Interviewer: The target is a TfoX N-terminal domain-containing protein from Nitrosomonadales: MSSTHNEFVDYVVGLMADWAAVSARRMFGGYGLYREGLMFALVADDELFFKTDAGNVTHFERAGSRPFVYQSQTRTVQMSYWSAPESSLESPAEMSAWCQSAYGAALRALAAKAGKPAKGKHK

The starting minibinder is: MTELQKKIVETSDQKLDAILEWYEIQHKGTLPSHSDADKRRMDENNARWAALKAKLKRLKALQ

Folding the sequences together gives this model.
Amino acid sequence: MSSTHNEFVDYVVGLMADWAAVSARRMFGGYGLYREGLMFALVADDELFFKTDAGNVTHFERAGSRPFVYQSQTRTVQMSYWSAPESSLESPAEMSAWCQSAYGAALRALAAKAGKPAKGKHK
Amino acid sequence: MTELQKKIVETSDQKLDAILEWYEIQHKGTLPSHSDADKRRMDENNARWAALKAKLKRLKALQ
């Protein structure tokens, strides 16, 4: 059976396979990407975005990435996802490194919601 | 602001709120899975987003 009916999503999930088994789920006209039930990336308009937090966002900034935003009539909300650096699409090794960075941010976000305040002391 | 414009703004903001709530579900609670209640909330939220999107399209067509 076809996995997603989206060639770009199938390509990036394939490139991620050396790092982990990644599943994709449709969301709001795009796709969320999951490892072991935890979302760490998304695809919107055939562009890949990785989960970020204070612990990894500078690495994405230095790579030339930009934040993912949603907007309404009155608000623009920057999501904690940043565009994938071009290098991530060049090899499985590059993809794996960026995926691990994003997955780390997703784990930290999950831990913070479970009431572990030590990570909230970042400056 | 007209009543139609007020409804457009309200509906647009509600659609964004549905998106933000969905993202909160993705990163709450216990690894690595979501409970049945969380899965149901996500399904309800996606349905609400779709309804708000359709409503917003209808409202904008009345301008």

Designer: The structures and outcomes we discuss are all predicted rather than measured, and real binding may differ.

Interviewer: The first step changes the binder's V to Y at position 9 and L to W at position 20. V9 touches target Q73, and L20 touches target V77 and M79. Would this make the binder better?

Designer: Probably not; it looks worse. Y9 adds target T74, but W20 loses M79, and binder Y23 stops packing against target Y70 and Y81. The larger rings may unsettle the helix. The start remains the incumbent.

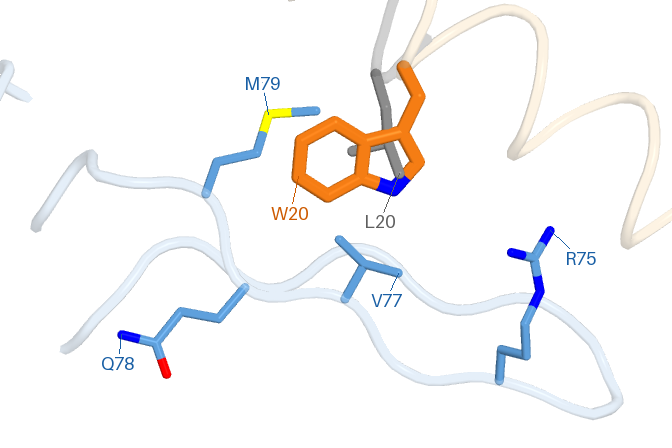
L to W at position 20, old side chain gray and new orange, with target R75, V77 and M79 in blue. These views use one predicted model apiece and draw its polar contacts as dashes; only those that persist from model to model count as bonds in the text.

Interviewer: Next come W to Y at position 22, Y to A at 23 and G to Y at 29. On the target, W22 touches M27, F28 and M39; Y23 touches L42, Y70, M79 and Y81; and G29 grazes L110 and A114. Is affinity expected to increase?

Designer: No, a decrease is expected. Y22 loses M39, A23 only brushes M79, and Y29 finds no lasting partner. Shrinking both aromatics probably uncovers hydrophobic surface.

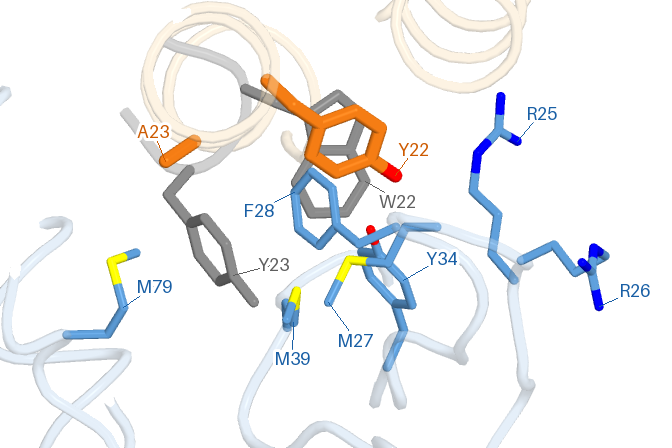
Y to A at position 23 and W to Y at 22, with target M27, F28, M39 and M79.

Interviewer: Take L to F at position 16, K to E at 28 and L to K at 31. L16 lies against target Y70, S72 and R75, K28 skims target L110 and K113, and L31 rests on L110. Help or hurt?

Designer: Hurt, by the prediction. F16 reaches more of the target, but binder I8 and S12 lose packing with target Q73, and K31 hardly meets L110. The ring may gain its contacts at its neighbours' expense.

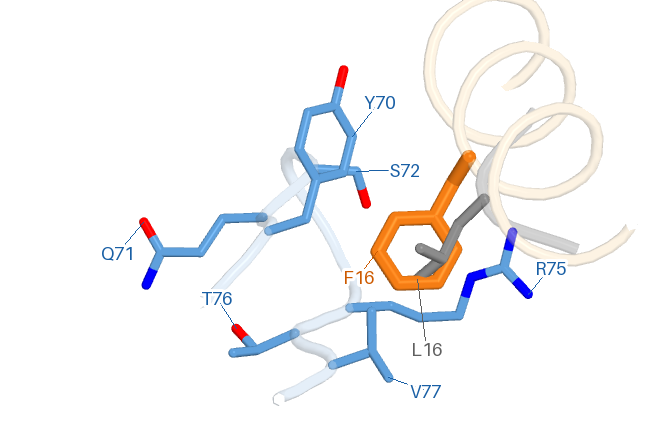
L to F at position 16, with target Y70, S72, R75 and V77.

Interviewer: How would you classify D to L at position 13 with H to W at 27? D13 hydrogen-bonds to target S72, T74 and R75. H27 touches target K51 and hydrogen-bonds to Y81.

Designer: As strongly detrimental to predicted affinity. No reliable pose emerges, so new contacts are unknown. Leucine cannot make aspartate's side-chain hydrogen bonds, though tryptophan's bulk could also matter.

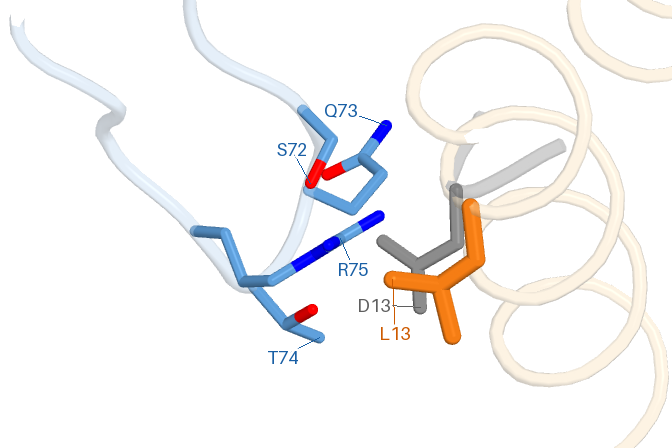
D to L at position 13, laid onto the earlier pose beside target S72, T74 and R75.

Interviewer: Now D to K at position 13, L to Q at 16 and W to A at 22. D13 and L16 meet the target around S72 and R75, while W22 covers M27, F28 and M39. How does this compare with the incumbent?

Designer: It is predicted to bind far worse, with no dependable placement. Lysine may repel R75, while the other edits remove hydrophobic bulk.

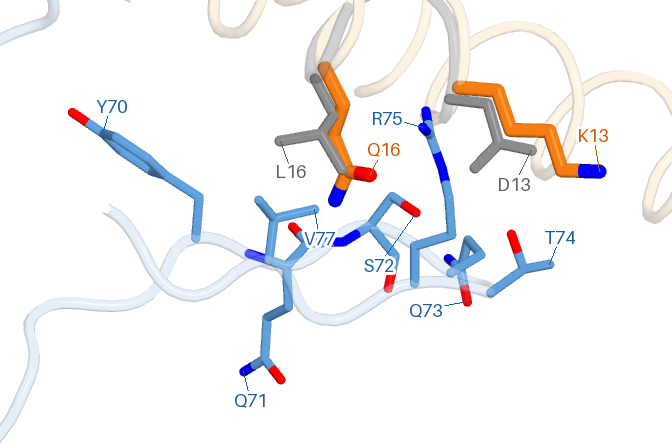
D to K at position 13 and L to Q at 16, laid onto the earlier pose beside target Y70, S72 and R75.

Interviewer: Consider D to E at position 13, L to F at 16 and K to L at 28. The first two residues contact target S72 and R75, and K28 skims L110 and K113. Would the binder improve?

Designer: Probably not; it looks worse. E13 keeps the hydrogen bonds and adds a salt bridge to R75, F16 spreads further, and L28 has no steady partner. As in the other F16 variant, binder I8 loses target Q73 and binder L20 loses target M79, suggesting the ring shifts the helix.

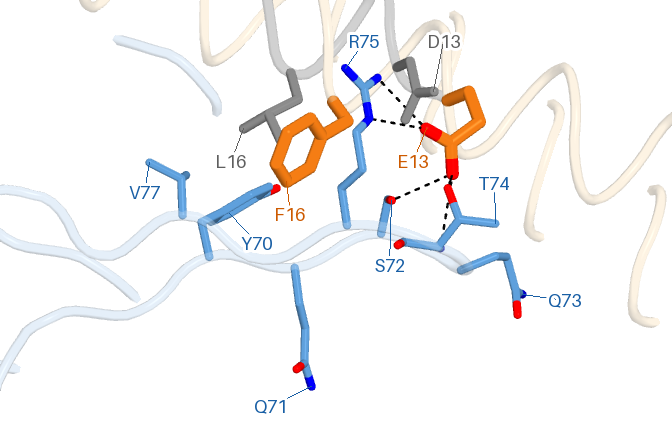
L to F at position 16 and D to E at 13, with target Y70, S72, T74 and R75.

Interviewer: This step has V to I at position 9, Y to H at 23 and H to G at 27. On the target, V9 touches Q73; Y23 touches L42, Y70, M79 and Y81; and H27 meets K51 and Y81. Should we expect higher affinity?

Designer: Yes, a large increase is expected, and this becomes the incumbent. I9 keeps Q73, H23 keeps M79 and a hydrogen bond to Y70, and G27 makes little contact. In the binder's loop, T30 gains target G37 and L38, and L31 trades target L110 for R25. Smaller residues at 23 and 27 may let the loop settle differently, but no edit can be credited alone.

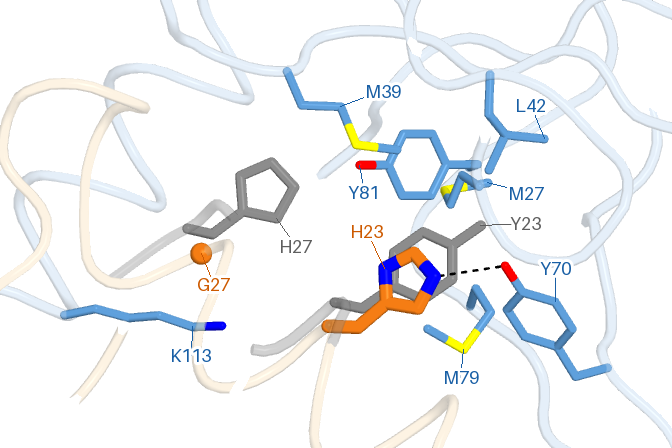
Y to H at position 23 and H to G at 27, with target Y70, M79, Y81 and K113.

Interviewer: What about D to K at position 13, D to L at 17 and G to L at 29? Both aspartates now form salt bridges with target R75, and G29 grazes L38 and L110. Would that help or hurt?

Designer: It is predicted to hurt badly, leaving the pose uncertain. R75 would lose both acidic partners and face a positive charge, a plausible cause.

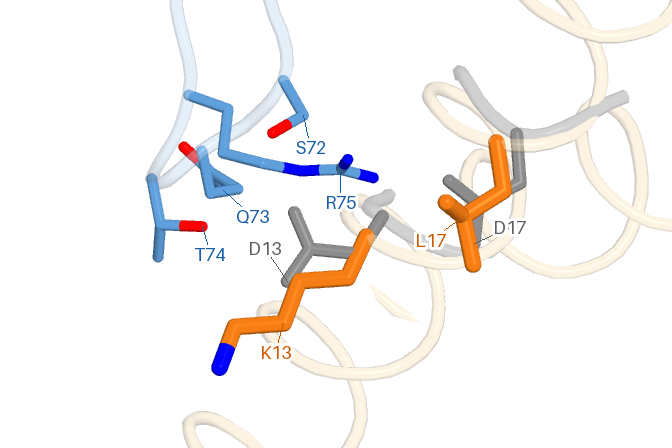
D to K at position 13 and D to L at 17, laid onto the earlier pose beside target S72, T74 and R75.

Interviewer: Then D to Y at position 17 and I to R at 19. D17 pairs with target R75, and I19 sits against target F28 and Y70. Enhancing, neutral or detrimental?

Designer: Severely detrimental in the prediction, with no trustworthy pose. Losing a salt bridge and forcing a charge into a hydrophobic contact could both contribute.

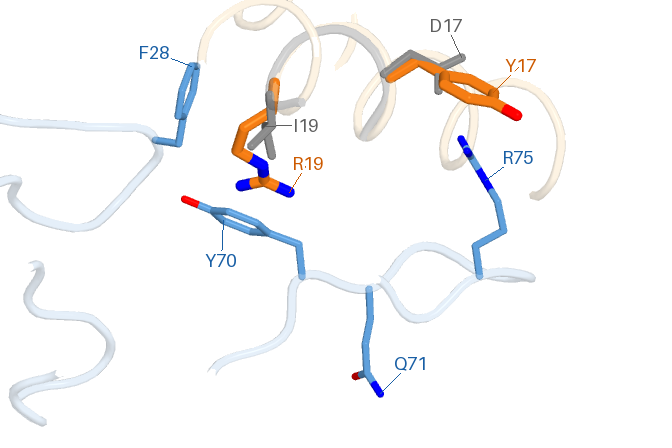
I to R at position 19 and D to Y at 17, laid onto the earlier pose beside target F28, Y70 and R75.

Interviewer: Next are I to L at position 19, K to D at 28 and T to D at 30. On the target, I19 touches F28 and Y70, K28 skims L110 and K113, and T30 touches G37 and L38. How does binding compare?

Designer: It is computed to be far worse than the incumbent's. L19 keeps both partners, D28 gains target A109 and a salt bridge to K51, and D30 loses G37. These contacts don't explain so large a drop.

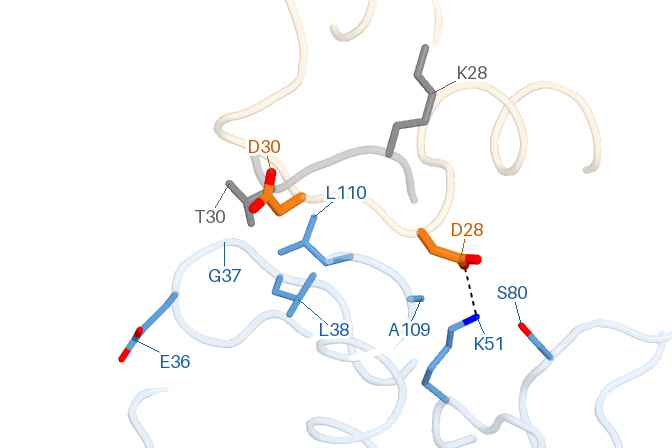
T to D at position 30 and K to D at 28, with target G37, L38, K51 and A109.

Interviewer: Suppose D to V at position 13, I to T at 19 and N to E at 45. D13 bonds to target S72, T74 and R75, I19 meets F28 and Y70, and N45 brushes F28. A better binder?

Designer: Probably not; it looks far worse and cannot be placed reliably. Valine's side chain cannot hydrogen-bond, and threonine presumably suits the aromatic patch less well.

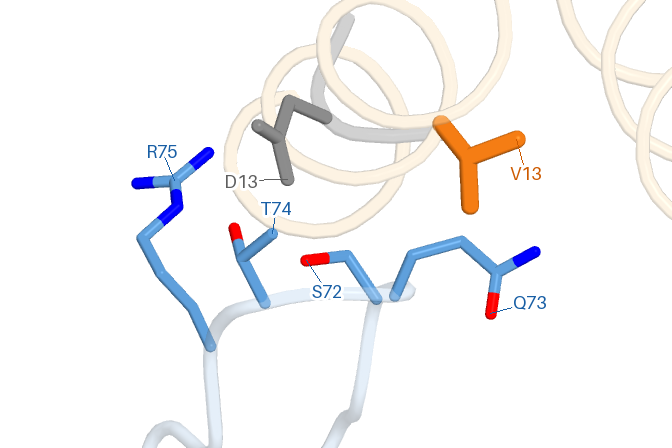
D to V at position 13, laid onto the earlier pose beside target S72, T74 and R75.

Interviewer: With D to L at position 17, which pairs with target R75, and I to V at 19, against target F28 and Y70, is affinity expected to rise?

Designer: No, it is expected to fall. V19 retains both aromatics, but L17 has no stable contact, and binder D13 loses its backbone hydrogen bond to R75. A looser hold on that arginine is a likely reason.

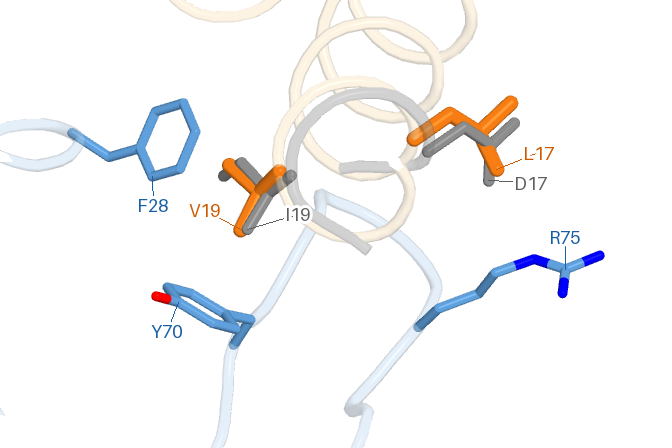
I to V at position 19 and D to L at 17, with target F28, Y70 and R75.

Interviewer: Now I to Y at position 9 and S to H at 12. Both old residues touch target Q73, and S12 hydrogen-bonds to its backbone. Help or hurt?

Designer: Hurt, and greatly, as modelled. Y9 keeps Q73, but H12 loses the hydrogen bond and only grazes target Y70 and S72. Binder I8, L16 and L20 also lose contacts, despite some gains elsewhere. Histidine may be too large for serine's place.

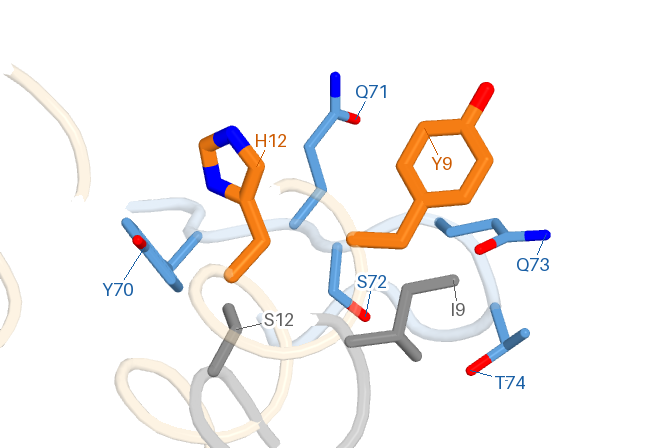
S to H at position 12 and I to Y at 9, with target Y70, S72 and Q73.

Interviewer: How do you classify W to Y at position 22, G to Q at 27 and G to Y at 29? W22 covers target M27, F28 and M39, while both glycines graze target L110.

Designer: Highly detrimental to predicted affinity. Y22 again loses M39, Q27 and Y29 contribute little contact, and binder L31 leaves target R25. Replacing the glycines may disturb the loop, compounding the smaller ring's lost coverage.

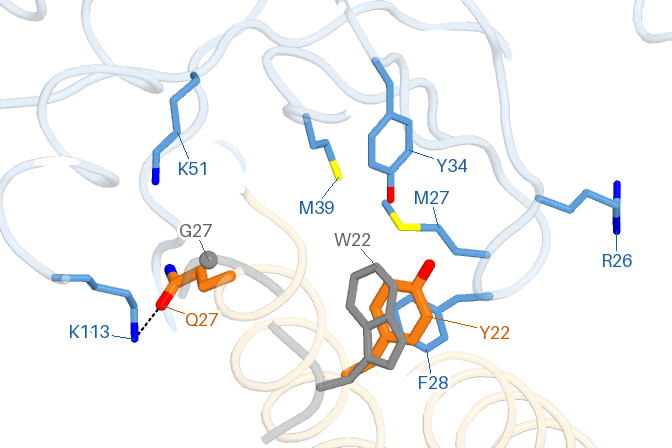
W to Y at position 22 and G to Q at 27, with target M27, F28, M39 and K113.

Interviewer: Take L to S at position 16, D to L at 17 and G to R at 29. On the target, L16 touches Y70, S72 and R75, D17 pairs with R75, and G29 skims L38 and L110. How does this compare?

Designer: Predicted binding is far worse than the incumbent's, and the pose is unresolved. Removing both packing and charge pairing around R75 could account for it.

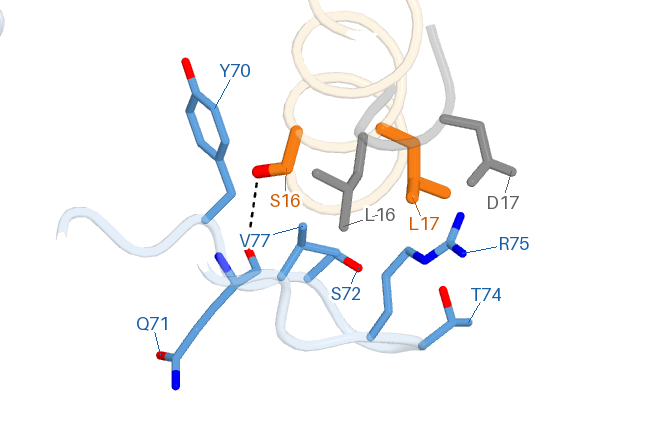
L to S at position 16 and D to L at 17, laid onto the earlier pose beside target Y70, S72 and R75.

Interviewer: Consider E to R at position 24 and N to L at 46. E24 forms a salt bridge with target K113, and N46, on the second helix, brushes target F28. Would this make the binder better?

Designer: Probably, yes, and it becomes the incumbent. R24 gives up the salt bridge, but L46 settles against target M27 and F28, and binder H23 also reaches M27. Fuller hydrophobic coverage is a plausible reason, though neither edit appears alone.

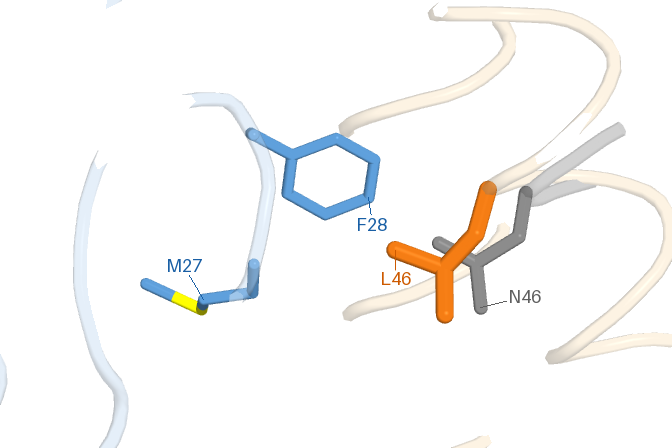
N to L at position 46, with target M27 and F28.

Interviewer: Which design is best overall?

Designer: The one carrying I9, H23, R24, G27 and L46, predicted to be far better than the start: MTELQKKIIETSDQKLDAILEWHRIQGKGTLPSHSDADKRRMDENLARWAALKAKLKRLKALQ

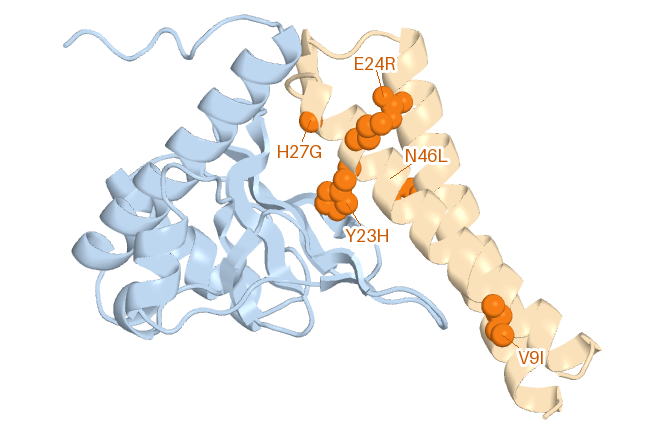
The final complex, target pale blue and binder pale orange, with side chains that differ from the start as orange spheres.

Interviewer: What does this target want from a binder?

Designer: The predictions favor a polar grip on the target loop from S72 to R75, using the binder's small S12 and acidic D13 and D17. Beside that, they favor aliphatic binder residues at 16, 19 and 20 against target Y70, V77 and M79, with binder W22, L46 and W49 around target F28. Binder H23, hydrogen-bonded to target Y70, does well together with G27, with the following loop lying against target G37 and L38.

They disfavor hydrophobic or positive residues at binder position 13, losing the acid at 17, large rings at 9, 12, 16 or 20, polar residues at 16 or 19, and shrinking W22. Because the edits come in groups, each of these preferences is an inference.